Target, a BACON domain-containing protein: MLKQTFLLILVILSLSACEKNDDKHVKYLVTDSESGFNVTYRNSSGATVSEEITVASTEDEWTYTYKAEKGDIVYVSAIYKDINSKIKVAILINGKVYKQASSKYDTINFVTVSGTIAY

Starting nanobody (both chains are numbered sequentially): QVQLQESGGGLVQPGGSLRLSCAASGSITDDTDVGWYRQAPGKQREPVAISLLGSINKYAEPVKGRFTISRDNAQNKVYLQMNSLKPEDTAVYYCWLLPIDSDEPSWGQGTQVTVSS

Here is the predicted structure of the unmutated complex.
């Protein structure tokens, strides 16, 4: 009786440890844009998608959210026509900023944030 | 840090063609973004062509239909085929690449293209 109860507890604990949920909820975020932009991103299927985004105000946000796993590539790039545009791009994993960047005037006309989910 | 070297520039007549090459010291994969910028004297640097994640190619409006970006990952090279060249295409052309996990692009030193009429 005691040995069987202890074995059941061990099985439950090992199932709980095996069930530990390391879900990676990825959010791409583009904000602070003063004008329209093209966004290119890696979607939930691992495909590369490109969309033209219109902006009515700097308070507008573009987002894309999906569940990913360790080892997956996260990627978002915003391309804007006006080299002096203000734009911010971020990737959040489980609500925490993973990486972010803002436009760098007079150098390039895009902002890219990317990486491999390490953990 | 990846080093880049452009080649294939030169003097060409209007309507001519050139193929620019960019050799990278490091590996290029389908997950490496690549592109070309140009800068004419007295002008701001401007985009020419961009290839995102090996599948999305975009071109600046003045070069659409005339220029084609391509790459050879096995040889660590990026190309720009320039057809129907015009005097306004005269500039220094720079390649760049941005691997996954990098915060900033690597840039080449540039190659001069001169289209003289």
């Amino acid at each position: 009786m005691l040995k069987q109860t202890f074995l059941l507890i061990l099985v439950i604990l090992s199932l709980s440890a095996c069930e530990k949920n390391d879900d990676k909820h990825v959010k791409y975020l583009v904000t602070d844009s003063e004008s329209g932009f093209n966004v290119t991103y890696r979607n939930s299927s691992g495909a590369t998608v490109s969309e033209e985004i219109t902006v009515a105000s700097t308070e507008d946000e573009w987002t894309y959210t999906y569940k990913a796993e360790k080892g997956d590539i996260v990627y978002v790039s915003a391309i804007y026509k006006d080299i002096n545009s203000k734009i911010k791009v971020a990737i959040l994993i489980n609500g925490k900023v993973y990486k972010q960047a803002s436009s760098k005037y007079d150098t390039i006309n895009f902002v890219t944030v990317s990486g491999t989910i390490a953990y | 840090q990846v080093q880049l070297q452009e080649s294939g520039g030169g003097l060409v007549q209007p309507g001519g063609s050139l193929r620019l090459s960019c050799a990278a010291s490091g590996s290029i994969t389908d997950d490496t973004d690549v592109g070309w910028y140009r800068q004419a004297p007295g002008k701001q640097r401007e985009p020419v062509a961009i290839s995102l994640l090996g599948s999305i190619n975009k071109y600046a409006e003045p070069v659409k239909g005339r220029f084609t970006i391509s790459r050879d990952n096995a040889q660590n090279k990026v190309y720009l085929q320039m057809n129907s060249l015009k005097p306004e295409d005269t500039a220094v052309y720079y390649c760049w690449l941005l691997p996954i996990d990098s915060d900033e692009p690597s840039w080449g030193q540039g190659t001069q293209v001169t289209v003289s009429s």

All structures and binding effects here were computed, and none was tested by experiment.

The first variant combined L52->R in the binder's CDR2 with P99->D in CDR3. L52 had rested against target T40, while P99 only grazed target S114. When the pair was introduced, predicted binding declined sharply. No reliable bound arrangement emerged. A charge may have been unwelcome at a packing position, or the loop may have needed its proline, but the two effects could not be separated.

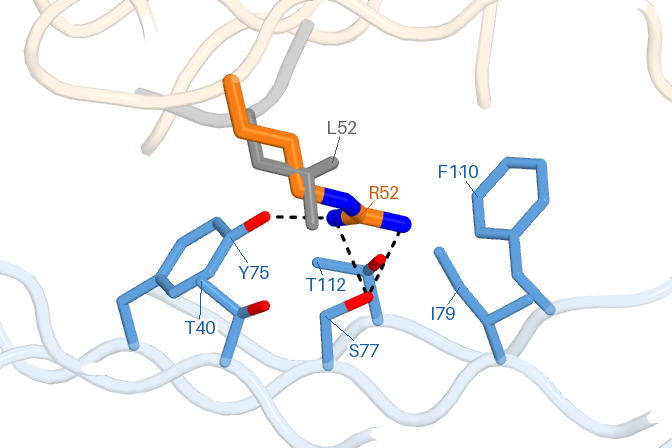
L52->R near target T40, Y75, I79 and F110, with the old side chain in gray, the new one in orange and target residues in blue. Throughout, dashed lines are the polar contacts of just the one model drawn; the text goes by what most predictions agree on, which may be fewer bonds.

L52->Q and L53->G changed neighboring CDR2 leucines, the first touching target T40 and the second target T48 and Y75. Incorporating both greatly reduced predicted affinity. The binder could not be placed with confidence, possibly because a polar amide and a glycine together removed too much nonpolar surface.

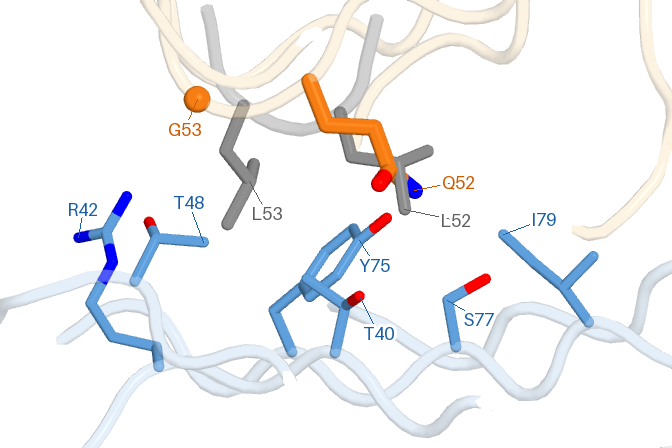
L52->Q and L53->G, overlaid on the earlier design's pose, with target T40, T48 and Y75.

I56->L altered a CDR2 residue that lay against target T48 and S50. This variant was predicted to bind worse. The leucine met target T40 instead. Binder I100 gained a backbone hydrogen bond to target S114, but binder I50 and D101 lost their packing against target I79 and G115, respectively. Moving the side-chain branch outward by one carbon probably disturbed the fit.

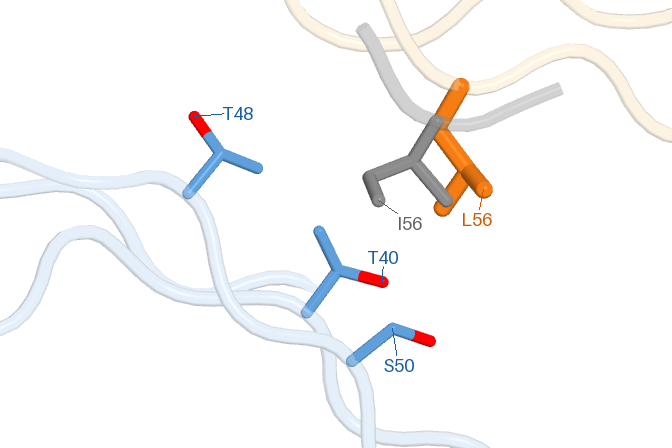
I56->L with target T40, T48 and S50.

I56->V shortened the same isoleucine, which touched target T48 and S50, by one carbon. The predicted change in binding was negligible, and the starting sequence remained the working design. Valine contacted target T40 and S50, while binder D31 and I50 lost their packing against target I73 and I79. Keeping a nonpolar side chain branched at the beta carbon may explain why valine was tolerated better than leucine.

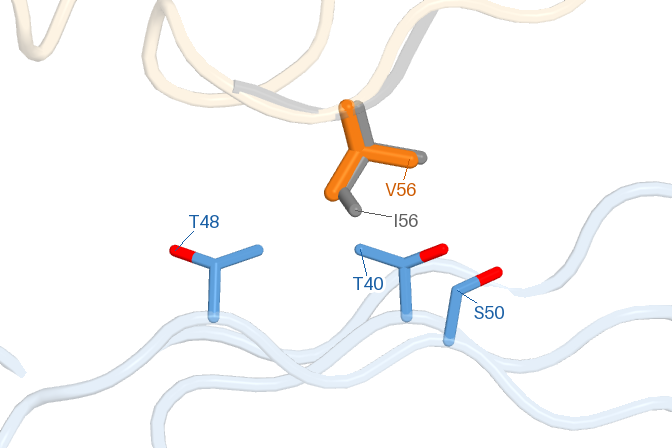
I56->V with target T40, T48 and S50.

I100->V and P105->L came together in CDR3. I100 had sat against target I73 and G115, and P105 had only brushed target I108 and F110. With these substitutions introduced, modeled binding improved, and the variant became the working design. V100 lay against target S114 and G115, and its backbone hydrogen-bonded to S114 and to the backbone of G115. L105 packed against target F110. Binder L52 took over the contact with target I79 from binder I50, while binder K58 lost its hydrogen bond to target S50. The smaller valine may have let the loop approach the target strand as the leucine covered an aromatic ring, though neither substitution was tested alone.

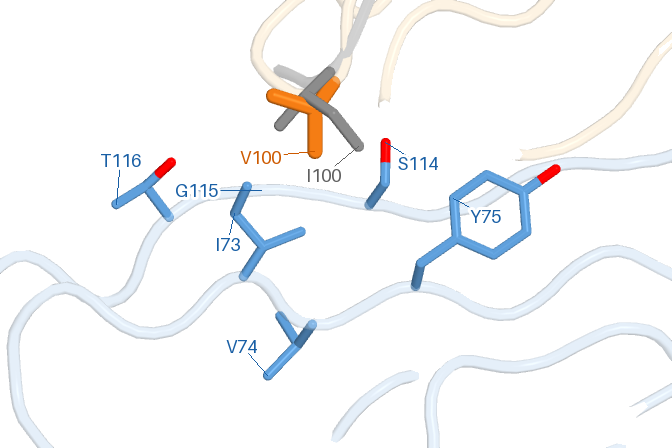
I100->V with target I73, S114, G115 and T116.

The next variant paired K58->E in CDR2 with L98->F in CDR3. In the working design, K58 touched target N38 and I79 and formed a salt bridge with target E52, while L98 contacted target T112. Incorporating the pair cut expected affinity severely. No dependable complex was obtained. Repulsion between the new glutamate and target E52 was one plausible cause, and crowding by the phenylalanine ring was another.

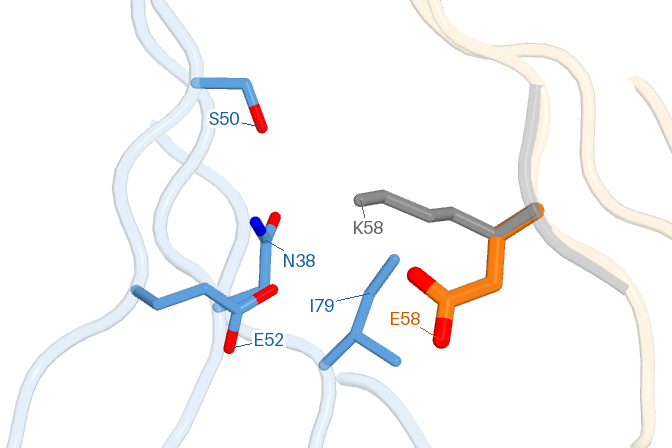
K58->E, overlaid on the earlier design's pose, with target N38, S50, E52 and I79.

I56->T replaced an isoleucine that by then contacted target T40, T48 and S50. The variant was predicted to bind far worse. Its position on the target was too uncertain for contacts to be read. Threonine has nearly the shape of the tolerated valine but carries a hydroxyl, which suggested that the site needed a nonpolar side chain, although valine had been tried in an earlier background.

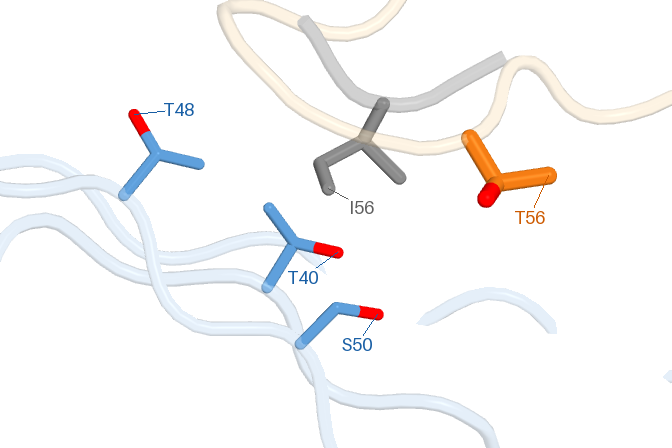
I56->T, overlaid on the earlier design's pose, with target T40, T48 and S50.

L52->M put a longer, unbranched side chain where leucine touched target T40 and I79. The computed change in binding was an increase, and the substitution was carried forward. Methionine kept both contacts and also reached target Y75, and binder K58 regained its hydrogen bond to target S50. A flexible thioether probably suited this patch because it could bend between the aliphatic surfaces and the aromatic ring.

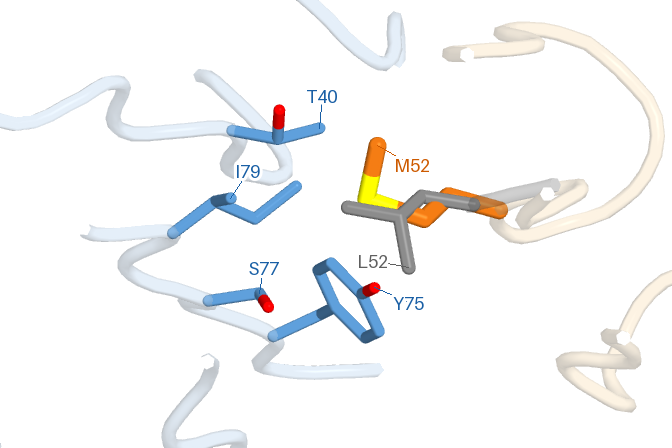
L52->M with target T40, Y75, S77 and I79.

M52->Y then exchanged that methionine, with its contacts to target T40, Y75 and I79, for an aromatic residue. When it entered the working design, predicted binding fell steeply, so methionine stayed. Tyrosine touched target T40, S77 and I79 but not Y75, and binder I56 lost contact with target S50. The rigid, bulky ring apparently could not adapt to the space as methionine had.

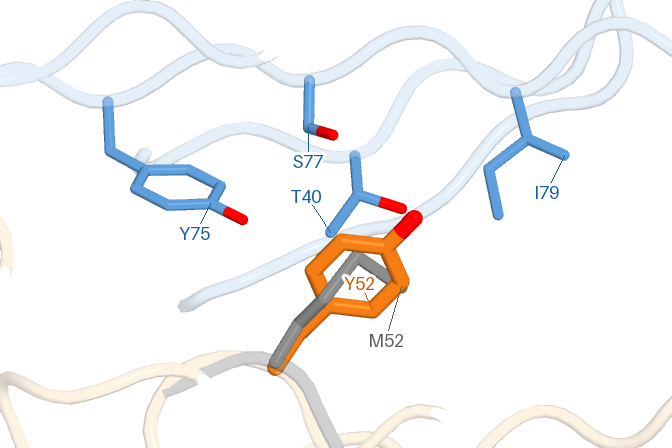
M52->Y with target T40, Y75, S77 and I79.

D31->N removed a negative charge from CDR1. D31 rested against target I73, and its salt bridge to target R42 in the starting model was already absent. Incorporating asparagine raised predicted affinity, and it joined the working design. N31 kept the same contact, while binder V100 stopped packing against target G115, so the contacts did not explain the gain. A neutral amide may have been easier to shield from water beside a nonpolar residue.

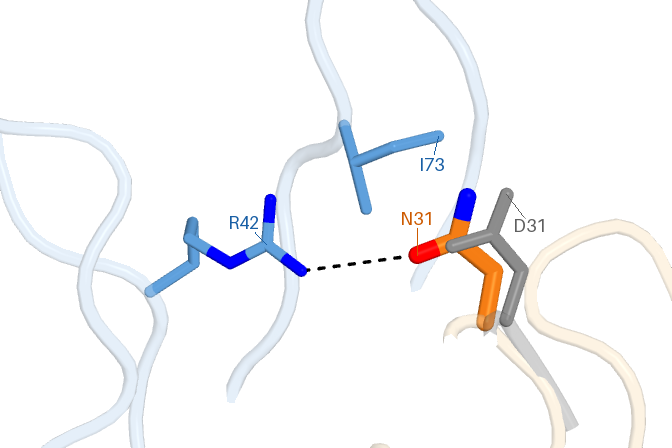
D31->N with target R42 and I73.

N31->G in CDR1 was combined with W96->F in CDR3, where the old residues touched target I73 and F110, respectively. This variant was expected to bind worse. G31 made only a glancing contact with target Y75, while F96 still met target F110. Binder D33 gained a hydrogen bond to target T112, but binder V100 lost its contact with target I73 and its backbone hydrogen bond to target S114. Uncovering I73 or shrinking the aromatic ring could each have contributed.

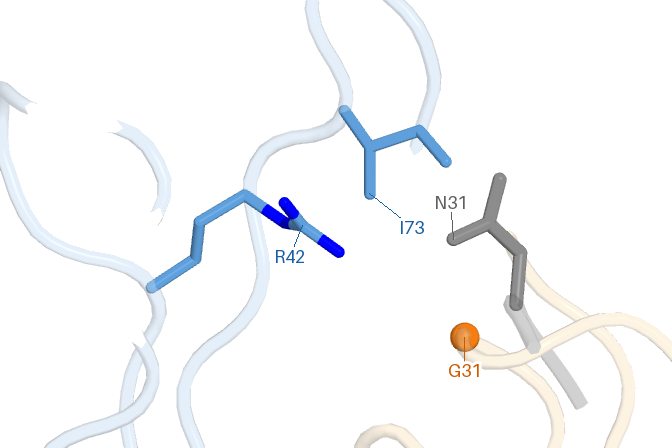
N31->G with target R42 and I73.

D33->P in CDR1 was tried with I56->L. D33 both packed against and hydrogen-bonded to target Y75, and I56 now lay against target T48 and V49. Once both were introduced, modeled binding dropped sharply. Proline kept the packing but not the hydrogen bond, leucine shifted to target T40 and S50, and binder M52 lost target Y75. A weaker hold on that tyrosine was a likely factor, but I56->L had already been unfavorable alone.

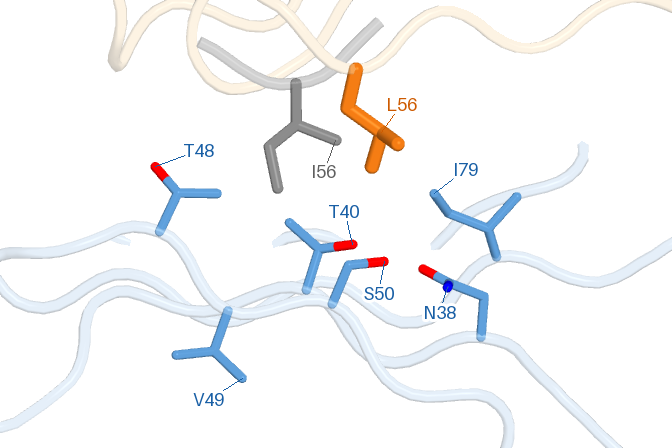
I56->L with target T40, T48, V49 and S50.

D33->G, on its own, removed the side chain that touched and hydrogen-bonded to target Y75. Incorporating it lowered computed affinity by a wide margin. Glycine scarcely reached the tyrosine, and binder Y37 lost target F110. New contacts from binder M52 to target S77 and F110, and from binder L53 to target Y41, did not compensate. This pointed to the aspartate's hydrogen bond as important, though glycine may also have loosened the loop.

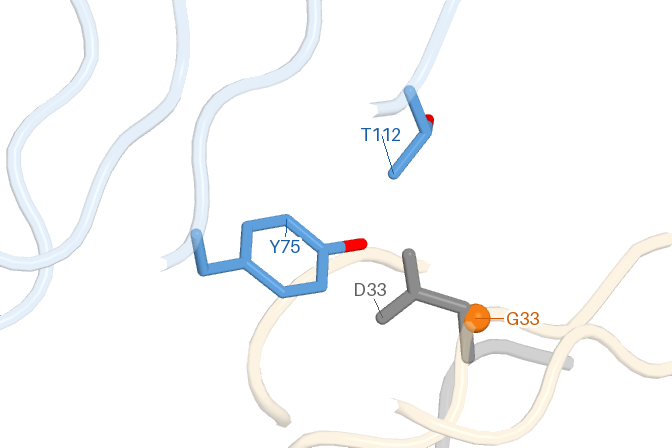
D33->G with target Y75 and T112.

K58->V replaced a CDR2 lysine that, at this stage, contacted target N38 and hydrogen-bonded to target S50. The variant was predicted to bind about as well as the working design, which kept its lysine. Valine gave up both interactions and settled against target I79. Nonpolar packing seemed to offset the loss, implying that a positive charge was not required here.

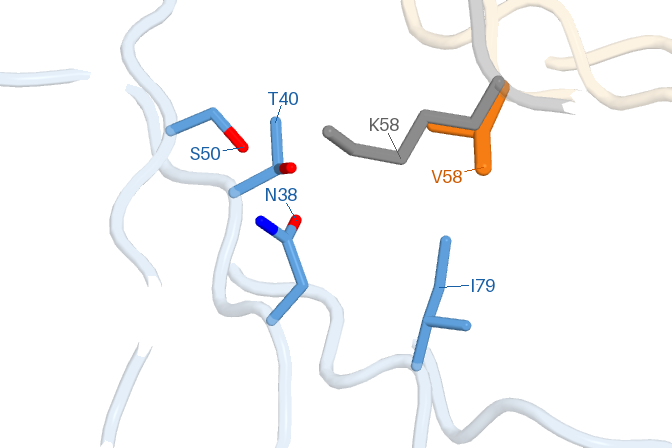
K58->V with target N38, T40, S50 and I79.

L53->Y and I56->L were combined in CDR2, where L53 touched target Y75 and I56 touched target T48 and V49. The predicted change in binding was a large decrease. Y53 contacted target R42, I73 and Y75 and made a backbone hydrogen bond to target T48, while L56 kept only T48. Binder Q44 lost target T107. The contacts did not readily explain so large a drop, and with I56->L present it could not be assigned to the tyrosine.

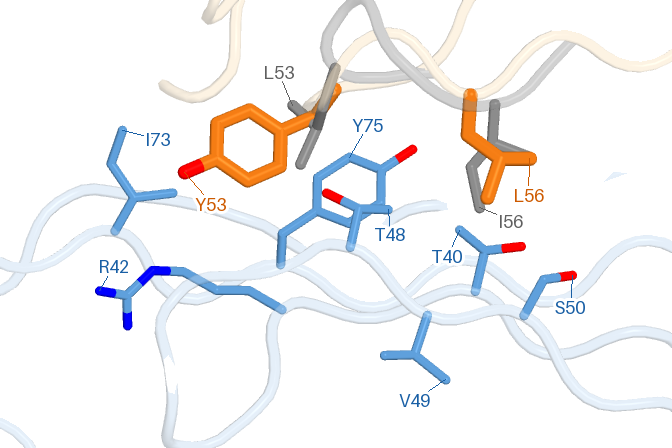
L53->Y and I56->L with target R42, T48, V49, I73 and Y75.

P99->K changed the CDR3 proline that lay just within reach of target S114. When lysine was introduced, predicted binding declined steeply. It found no consistent partner on the target, and binder Q44 and M52 lost target T107 and Y75, respectively. Since proline itself made so little contact, its value probably lay in restraining the loop's backbone.

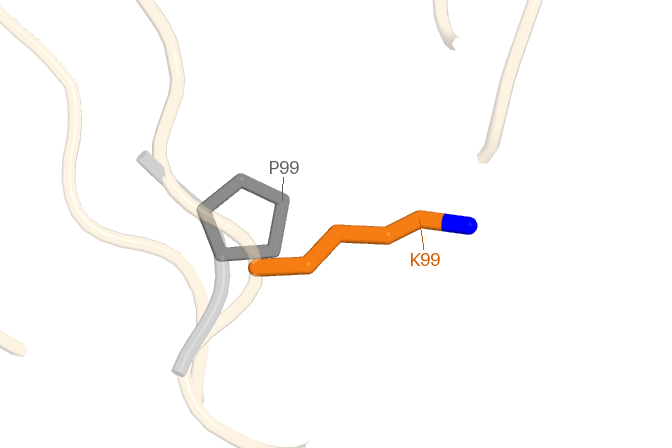
P99->K, with no target residue near enough to be drawn.

L53->I swapped the CDR2 leucine resting against target Y75 for its isomer. Incorporating it left expected affinity essentially unchanged, and leucine was retained. I53 still touched the tyrosine and added a backbone hydrogen bond to target T48, while binder M52 lost its contact with target Y75. The gain and loss may have balanced.

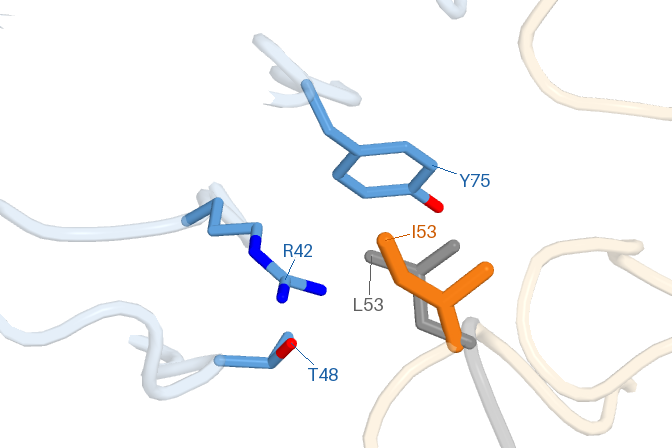
L53->I with target R42, T48 and Y75.

The best design overall carried D31->N, L52->M, I100->V and P105->L. It was predicted to bind far better than the starting nanobody, and its interface was modeled with confidence.

Final sequence: QVQLQESGGGLVQPGGSLRLSCAASGSITDNTDVGWYRQAPGKQREPVAISMLGSINKYAEPVKGRFTISRDNAQNKVYLQMNSLKPEDTAVYYCWLLPVDSDELSWGQGTQVTVSS

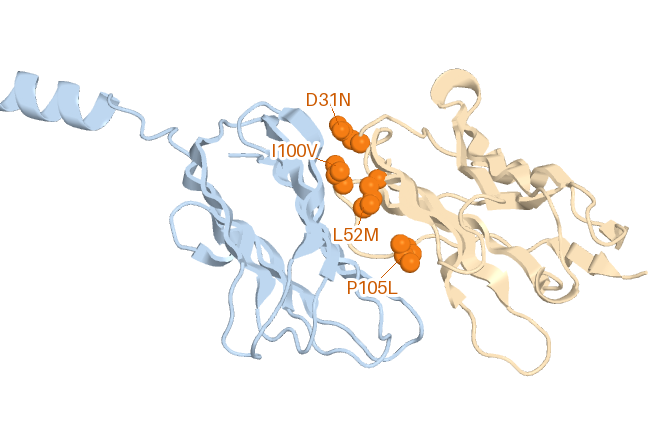
The whole final complex, with the target in pale blue, the binder in pale orange and the side chains that differ from the start as orange spheres.

The predictions favored a binder that covered the target's strands with moderately sized nonpolar side chains and kept a few well-placed hydrogen bonds. Around target Y75, that meant a hydrogen-bonding aspartate at binder position 33, a flexible methionine at 52, and leucine or isoleucine at 53. Binder position 56 did best with a nonpolar, beta-branched residue, position 31 with neutral asparagine beside target I73, and position 58 accepted lysine or valine.

In CDR3, the predictions favored keeping P99 and using V100 and L105 together, the valine's backbone bonding to target S114 and G115 and the leucine joining binder W96 on target F110. Other contacts were present but never tested individually: binder L98 with target T112, binder D101 with target T116, a salt bridge from binder D103 to target K99, and framework Y37, Q44, P47 and W107 along the target loop from T107 to N109.

The clearest binder substitutions to avoid, each predicted to weaken binding on its own, were glycine at 33, tyrosine at 52, leucine or threonine at 56, and lysine at 99. Glycine at 31, proline at 33, arginine or glutamine at 52, glycine or tyrosine at 53, glutamate at 58, phenylalanine at 96 or 98, and aspartate at 99 appeared only in unfavorable pairs, so their individual effects remained unresolved.